# Mutating a minibinder against a ChrR-like cupin domain

A histidine, whose ring can both pack against other side chains and form hydrogen bonds, lies in a loop at the site studied here. The target is a ChrR-like cupin domain-containing protein from Alphaproteobacteria bacterium MarineAlpha10_Bin2, and the binder is a helical protein of 78 residues. All structures and binding effects below are computed, and none is measured.

Target sequence: MGKNLSSFRSVVNVASAAFGASPPHGMASKTAAPGASGRAYCNISYDPQSGHGCYLLRMAPGASSAPHEHVGYEEFLMLDGELTDSDRTVYRRGDFVSLKPGSKHVSHTVSGCTLAVFIRGGFRSLKEDEALHE

Starting binder sequence: GKKLTPKQEAAVKKMFVEFVKNNKSVSTPEDKRDYFRLMLEAAAEHPGGLSSDPETQRSFLLFVAYSALFRLLERRKQ

Predicted complex (target, then binder):
Amino acid sequence: MGKNLSSFRSVVNVASAAFGASPPHGMASKTAAPGASGRAYCNISYDPQSGHGCYLLRMAPGASSAPHEHVGYEEFLMLDGELTDSDRTVYRRGDFVSLKPGSKHVSHTVSGCTLAVFIRGGFRSLKEDEALHE
Amino acid sequence: GKKLTPKQEAAVKKMFVEFVKNNKSVSTPEDKRDYFRLMLEAAAEHPGGLSSDPETQRSFLLFVAYSALFRLLERRKQ
């Protein structure tokens, strides 16, 4: 089967992307009143079976990430706004962040942000001896 | 960041109590005292995160609780 380039390609423009509440990785927030989690996603290529791919993430003002551990690399490019990590590091527009396997973190945005997220190797929930859940 | 108001401090205290009940890593009186201090510090770094909206406030307080936990656990590894 001869395939042209278009059969291999998806294009998403951040300014016009359709964001939805469903996380591509399947880790839904249990505090899920609409807008209360403050996270919206646009999947590009992330596949939860492989644990690889990318998606866009938009965080509303005051939103936080869920705590988790990365089995592989998590990388992200800050497209807009700011994001504060659990160690006080602040990421701003233009920062490209690479987190090595085994990182554990939680993040928060005061003013909101948009980022492109690139995952290799998937996620796992924090172990019960390190995690607080309700 | 700005100094927390008494109301904001009470919100941090409430989350502290909830987290300590559910987290085995914070068990000794010294660890509890250190953990609460770390939570107050983390909240004060971003006082605007303590919104009057309950769900936004809870989201921020979970960030505070986990940030303080990771900071506490990093001290133990040293």

The histidine is target H108. In the starting model, the binder's third helix runs past it and target V106 and S86, while the first helix approaches target L132 and the second approaches target R88. Each variant is compared with the parent sequence, meaning the best design so far. Mutated positions always belong to the binder.

## 1. Positions 19 and 67

The first variant combines F to V at position 19 with S to R at position 67. Binder F19 packs against target L132, and binder S67 against target S86.

In simulations of the complex, this variant is predicted to bind far less favorably than the parent sequence and is discarded. No reliable pose emerges. Valine may be too short to cover the leucine, and arginine may crowd a space that suits serine, but the effects cannot be separated.

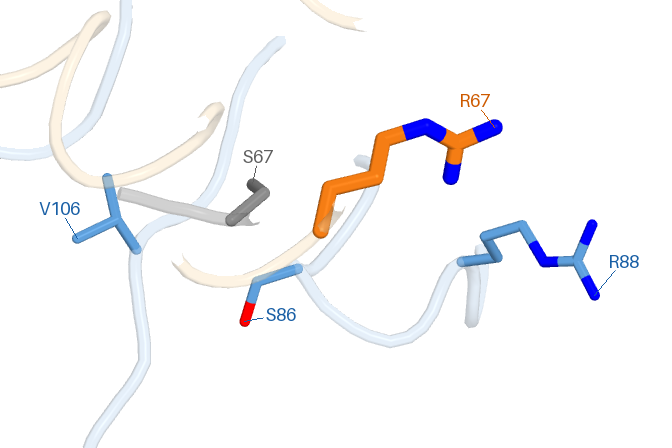
S to R at position 67 near target S86, R88 and V106, with the old side chain in gray, the new one in orange and target residues in blue. Only one of the repeated predictions is pictured each time, with dashes for its possible hydrogen bonds; some don't hold up in repeat predictions, and the text doesn't count them.

## 2. Positions 23 and 25

The mutations are N to D at position 23 and S to D at position 25, both in a binder loop. The asparagine rests on target L132, and the serine hydrogen-bonds to the backbone of target D129.

Predicted engagement with the target fades, so the parent sequence stays. The binder's placement is uncertain, but added negative charge plausibly sits poorly beside target D129 and E130.

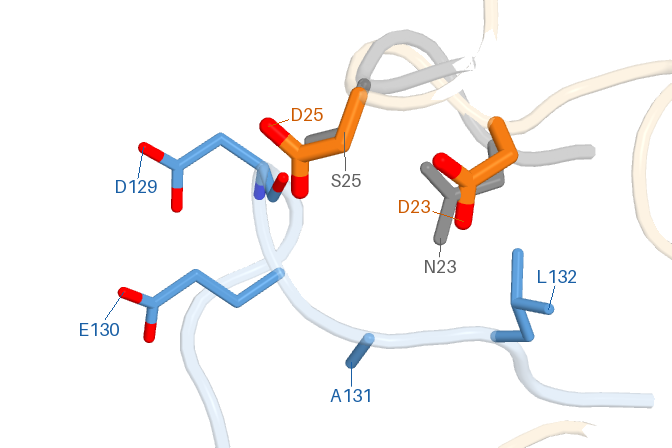
N to D at position 23 and S to D at position 25, laid onto the earlier pose, with target D129, E130, A131 and L132.

## 3. Positions 41 and 63

This variant carries E to I at position 41 and F to S at position 63. The glutamate forms a salt bridge with target R88, and the phenylalanine lies across target V106, S107 and H108.

Upon these mutations, the complex is predicted to form much less readily, and both are dropped. No dependable pose is found. Isoleucine cannot pair with a charge and serine cannot replace a ring's broad surface, so either could be responsible.

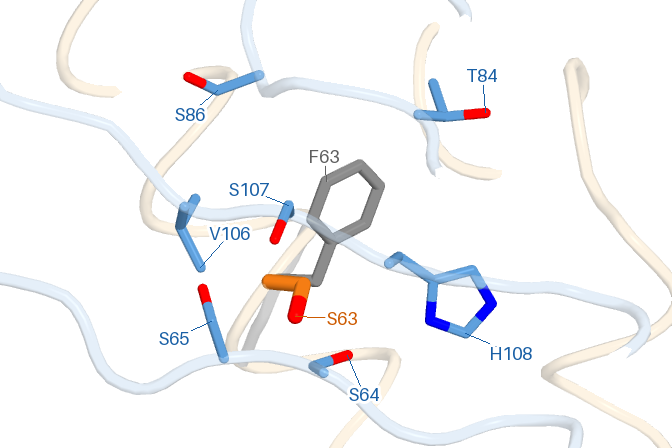
F to S at position 63, laid onto the earlier pose, with target residues including V106, S107 and H108.

## 4. Position 70

The single mutation is F to L at position 70, where the ring packs against target K104, H105, V106 and L126.

With leucine, the modelled complex seems more loosely bound, and phenylalanine stays. The pose becomes uncertain. Since leucine is also hydrophobic, the starting arrangement probably depends on the ring's size or flat shape.

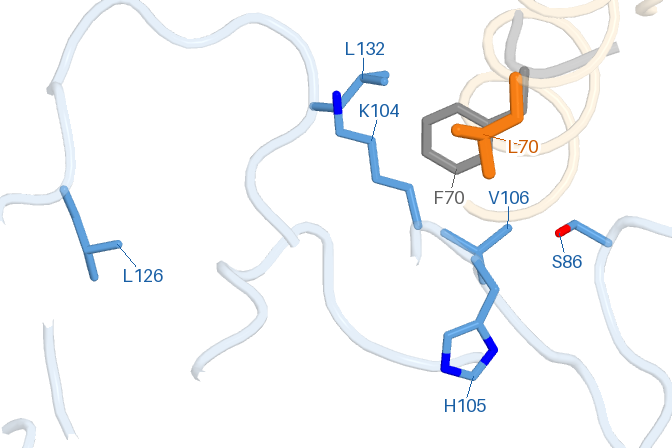
F to L at position 70, with target residues including K104, H105, V106 and L126.

## 5. Positions 63 and 71

Here F to Y at position 63 accompanies R to E at position 71. Binder F63 covers target V106 through H108. Binder R71 hydrogen-bonds to the backbone of target S86 and packs against target R88 despite their like charges.

The variant is computed to bind far less favorably and is rejected, with no trustworthy pose. Tyrosine's hydroxyl may not fit, or glutamate's inability to donate the backbone hydrogen bond may outweigh any attraction to target R88.

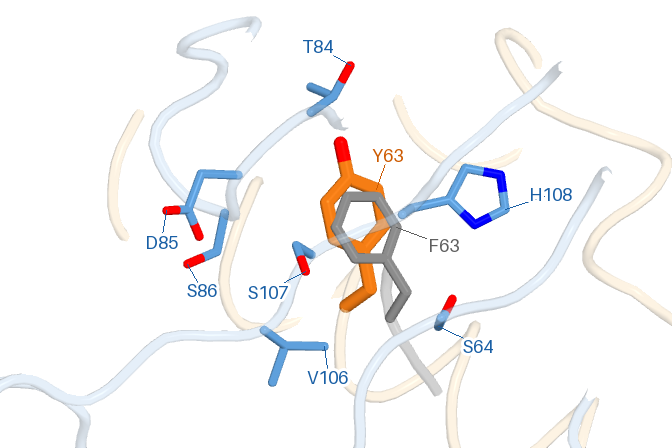
F to Y at position 63, with target residues including T84, S86, V106 and H108.

## 6. Positions 23 and 62

The mutations are N to S at position 23 and L to K at position 62. The asparagine touches target L132, whereas the leucine has no persistent target contact.

Predicted engagement intensifies, and this variant becomes the parent sequence. The serine makes no lasting contact, and the lysine only grazes target L132 and E134. Elsewhere, binder M15 and E18 settle against target L132 and binder Y66 hydrogen-bonds to the backbone of target D129, while binder S59 loses a hydrogen bond to target S64. Better packing around target L132, or positive charge near its acidic neighbors, may explain the gain.

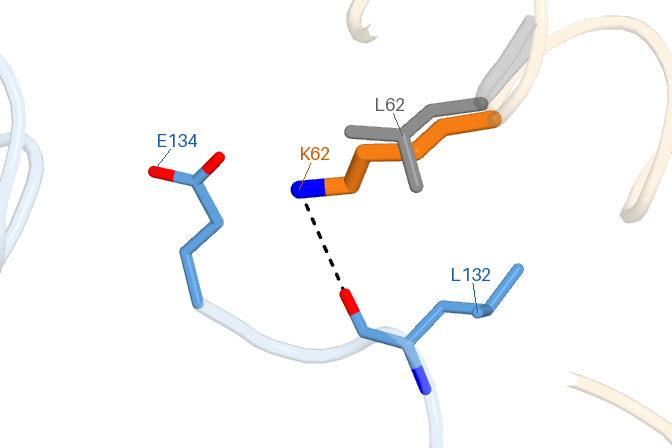
L to K at position 62, with target L132 and E134.

## 7. Position 49

The mutation is G to S at position 49, a loop residue that only brushes target H108.

Upon this mutation, the complex is predicted to form more readily, and the serine is carried forward. It hydrogen-bonds to target H108, and binder K62 now packs against target L132. A small hydroxyl side chain apparently supplies a partner for the histidine without crowding it.

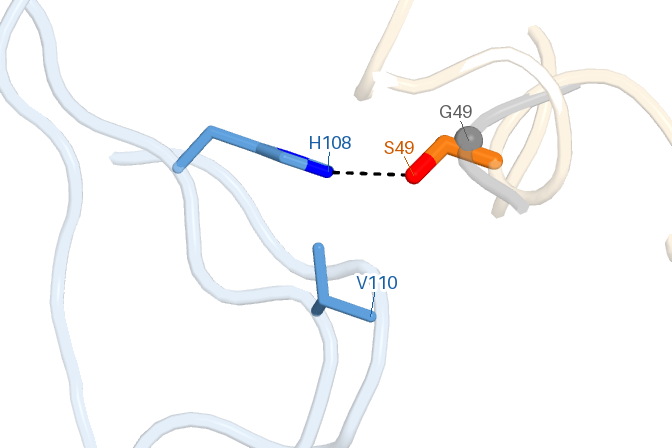
G to S at position 49, with target H108 and V110.

## 8. Positions 22 and 70

This variant pairs N to T at position 22 with F to Y at position 70. The asparagine has no stable target contact, and the phenylalanine sits against target K104, H105, V106 and L126.

With both mutations, the modelled complex seems much more loosely bound, and neither is kept. No clear pose results. The added hydroxyl may fit poorly in this arrangement, although threonine could also disturb the binder's first helix.

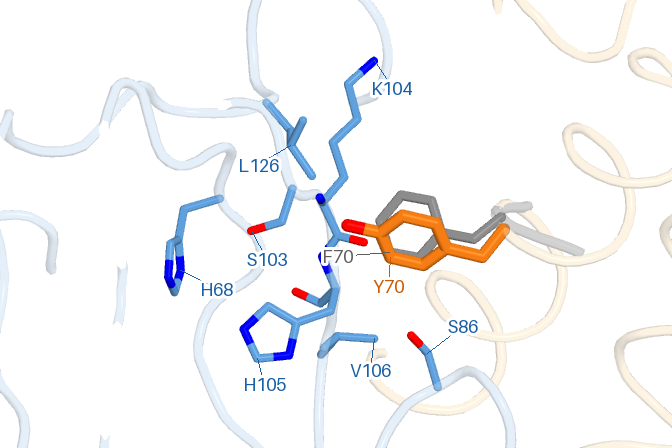
F to Y at position 70, laid onto the earlier pose, with target residues including K104, H105, V106 and L126.

## 9. Position 56

The mutation is T to R at position 56, where threonine packs against target G62.

In simulations, the variant is predicted to bind more favorably, and it replaces the parent sequence. Arginine hydrogen-bonds to the backbone of target P61. Binder E55 gains packing against target A36, while binder S59 loses its backbone hydrogen bond to target S64. A long hydrogen-bond donor probably suits this loop, whose small residues leave backbone carbonyls accessible.

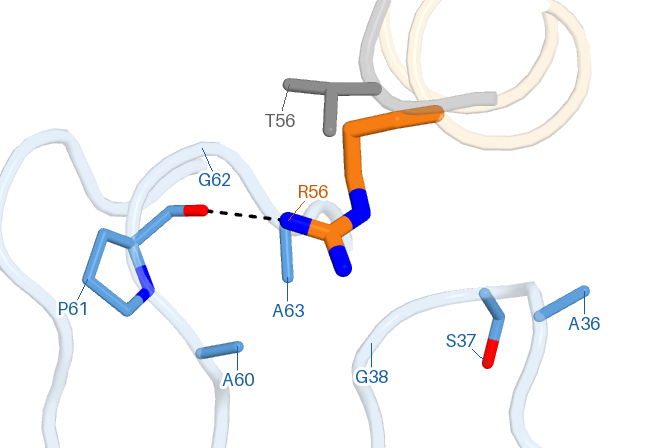
T to R at position 56, with target residues including A36, S37, P61 and G62.

## 10. Positions 45 and 65

The mutations are E to M at position 45 and A to N at position 65. The glutamate packs against target R88 and forms a salt bridge with it, and the alanine lightly touches target L132.

Predicted engagement fades, and the parent sequence is retained. Methionine keeps the packing but loses the salt bridge, and asparagine makes no steady contact. Binder H46 and S59 gain hydrogen bonds, but binder R71 loses its bond to target S86, and binder E55 and Y66 lose some packing. The missing charge pair may matter, as may asparagine's weaker preference for helices.

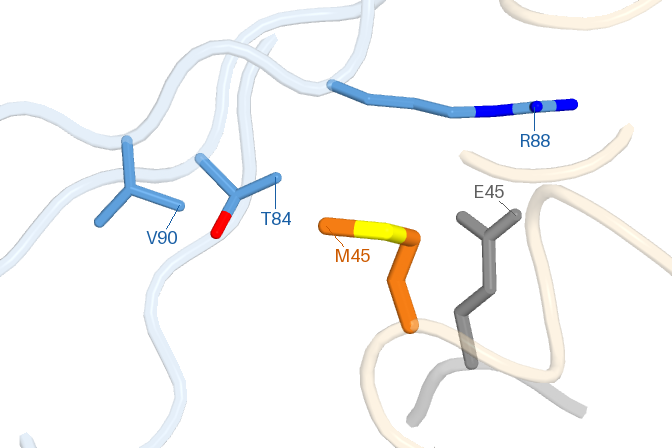
E to M at position 45, with target T84, R88 and V90.

## 11. Positions 46 and 58

This variant carries H to V at position 46 and R to V at position 58. The binder's histidine packs against target T84 and H108, and the arginine skims target H133.

Upon these mutations, the complex is predicted to form less readily, so they are set aside. Valine at position 46 retains only target H108, and valine at position 58 has no lasting contact. Shorter reach is a plausible cause, along with valine's modest fit to a helix at position 58.

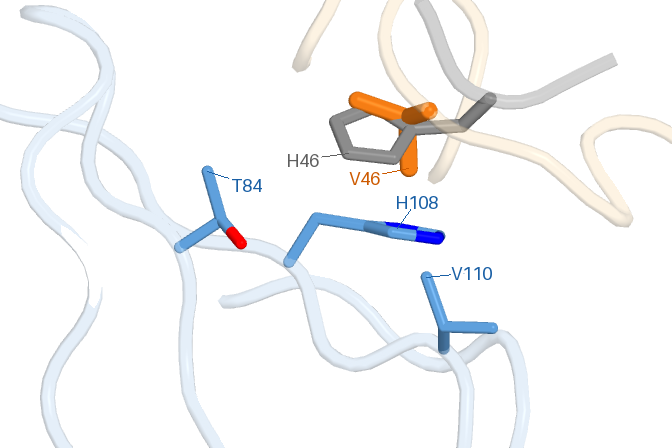
H to V at position 46, with target T84, H108 and V110.

## 12. Positions 63 and 70

The mutations are F to I at position 63 and F to W at position 70. Together the original rings cover target K104 through H108, plus target L126.

With this pair, the modelled complex seems far more loosely bound, and both phenylalanines remain. The binder has no reliable placement. Branched isoleucine and bulky tryptophan could each spoil a close fit, even though both are hydrophobic.

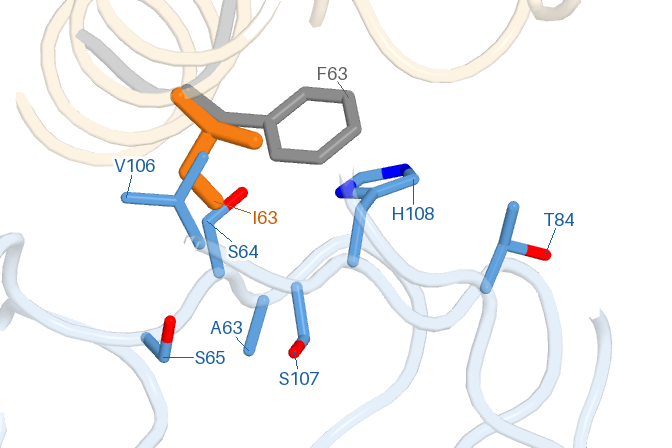
F to I at position 63, laid onto the earlier pose, with target residues including V106, S107 and H108.

## 13. Positions 59 and 73

Here S to G at position 59 accompanies L to K at position 73. The serine makes only glancing contact with target S37, R39 and S64, and the leucine has no regular contact.

The variant is computed to bind more favorably and becomes the parent sequence. The pose shifts. Glycine forms a backbone hydrogen bond with target S64, while lysine makes no steady contact. Binder E18 packs against target A131 and hydrogen-bonds to the backbone of target L132, and binder F19 reaches target E134. Binder E45 loses its packing against target R88, and binder H46 leaves target T84 and H108. Removing a side chain may let the helix approach more closely, though the lysine could also contribute.

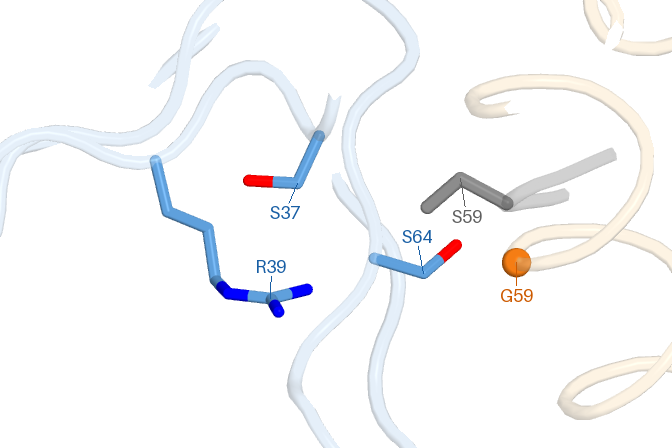
S to G at position 59, with target S37, R39 and S64.

## 14. Positions 46 and 70

The mutations are H to Y at position 46 and F to Q at position 70. In the shifted pose, the histidine packs against target V110, and the phenylalanine against target S86 and D87.

Predicted engagement remains about steady, and the parent sequence is unchanged. Tyrosine keeps the contact with target V110, while glutamine touches only target D87. Position 70 may be more tolerant now that it faces polar residues, or the mutations may offset each other.

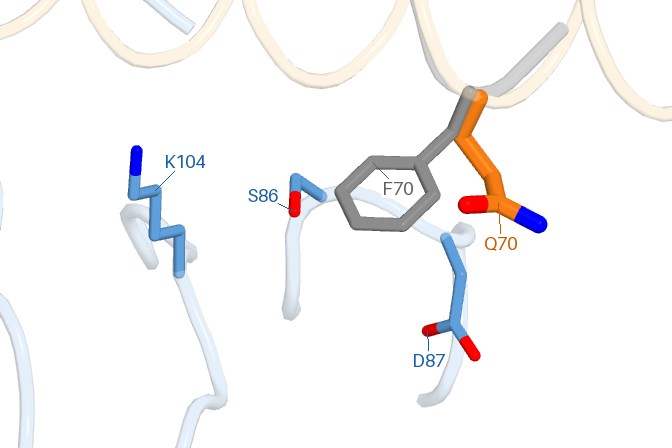
F to Q at position 70, with target S86, D87 and K104.

## 15. Position 23

The mutation S to N at position 23 restores the starting residue. The serine at this stage hydrogen-bonds to target E134.

Upon this reversal, the complex is predicted to form less readily, so serine stays. Asparagine packs against target L132 instead. Binder E18 loses its contacts with target A131 and the backbone of target L132 and lies near the like-charged target E128. Binder F19 loses target E134, although binder Y66 gains target A131. Serine therefore helps in this background, probably by letting the target's terminal segment settle against the first helix.

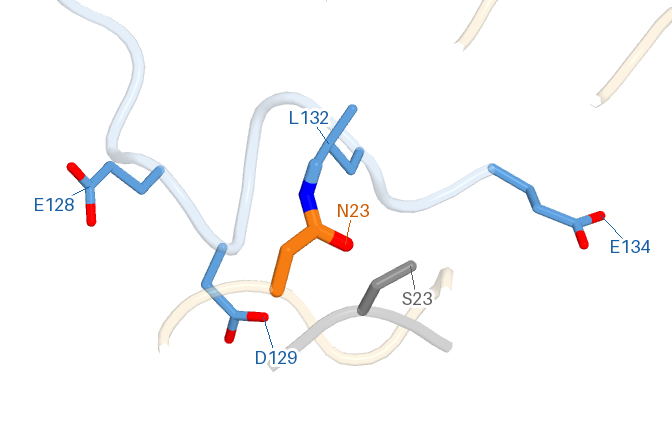
S to N at position 23, with target E128, D129, L132 and E134.

## 16. Positions 46 and 53

This variant combines H to Y at position 46 with D to N at position 53. The histidine rests on target V110, and the aspartate just reaches target A36.

With these mutations, the modelled complex seems more tightly bound, and both are carried forward. Tyrosine spans target H108 and V110, and asparagine hydrogen-bonds to the backbone of target A36. Unlike aspartate, an amide can donate to a carbonyl, and the larger ring offers more packing surface. Both may help, but the tyrosine brought no net gain in variant 14, and neither is tested alone.

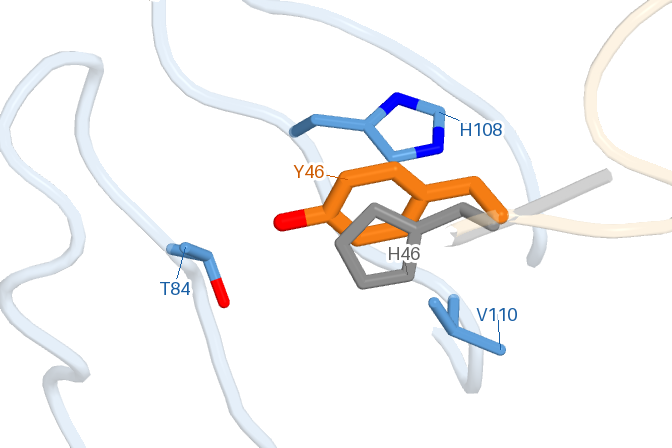
H to Y at position 46, with target T84, H108 and V110.

## 17. Position 60

The mutation is F to T at position 60. The phenylalanine packs against target H108, and its backbone hydrogen-bonds to target S64.

In simulations, the variant is predicted to bind less favorably, and it is not adopted. Threonine still touches target H108, but the backbone hydrogen bond disappears. The smaller, branched side chain probably covers the histidine less well and may alter how the helix sits.

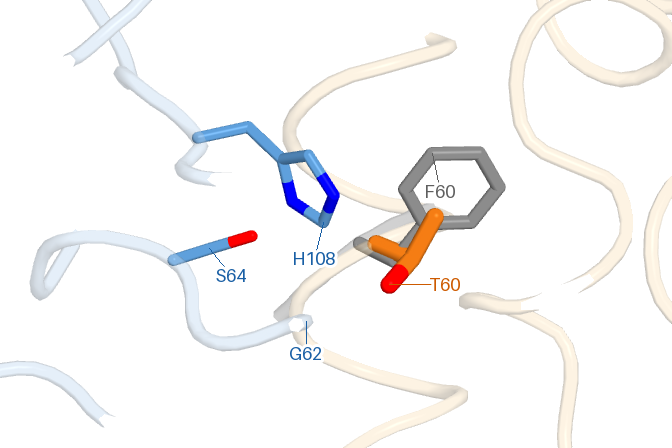
F to T at position 60, with target G62, S64 and H108.

## The resulting design

Variant 16 is the best overall, with a confidently modelled interface and far more favorable predicted binding than the start. It carries the binder substitutions S23, Y46, S49, N53, R56, G59, K62 and K73.

Final binder sequence: GKKLTPKQEAAVKKMFVEFVKNSKSVSTPEDKRDYFRLMLEAAAEYPGSLSSNPERQRGFLKFVAYSALFRLKERRKQ

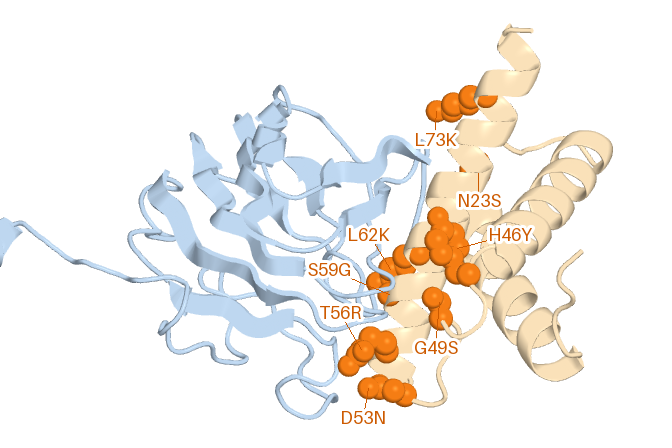
The final complex, with the target in pale blue, the binder in pale orange and side chains that differ from the start as orange spheres.

## What the target wants from a binder

The predictions favor aromatic packing around target H108 and V106, supplied by binder F60, F63, Y46 and Y66, with a small hydrogen-bonding serine at position 49. Every variant replacing binder F63 is predicted to fare far worse, although each carries a second mutation. Phenylalanine is preferred to leucine at position 70 in the starting pose, but that position may be less demanding after the shift.

Along the target loops containing A36 and P61, the models favor donors that reach the backbone: arginine at position 56 and, less certainly, asparagine at position 53. Glycine at position 59 appears to suit the close approach to target S64.

Around target L132, they favor hydrophobic packing from binder M15 and F19, serine rather than asparagine at position 23, and probably lysine at position 62, which ultimately forms a salt bridge with target E128.

The predictions argue against shrinking the ring at position 60. Paired mutations also suggest avoiding added negative charge at positions 23 and 25, a bulky residue at position 67, and loss of the charged residues that face target R88 in the earlier pose.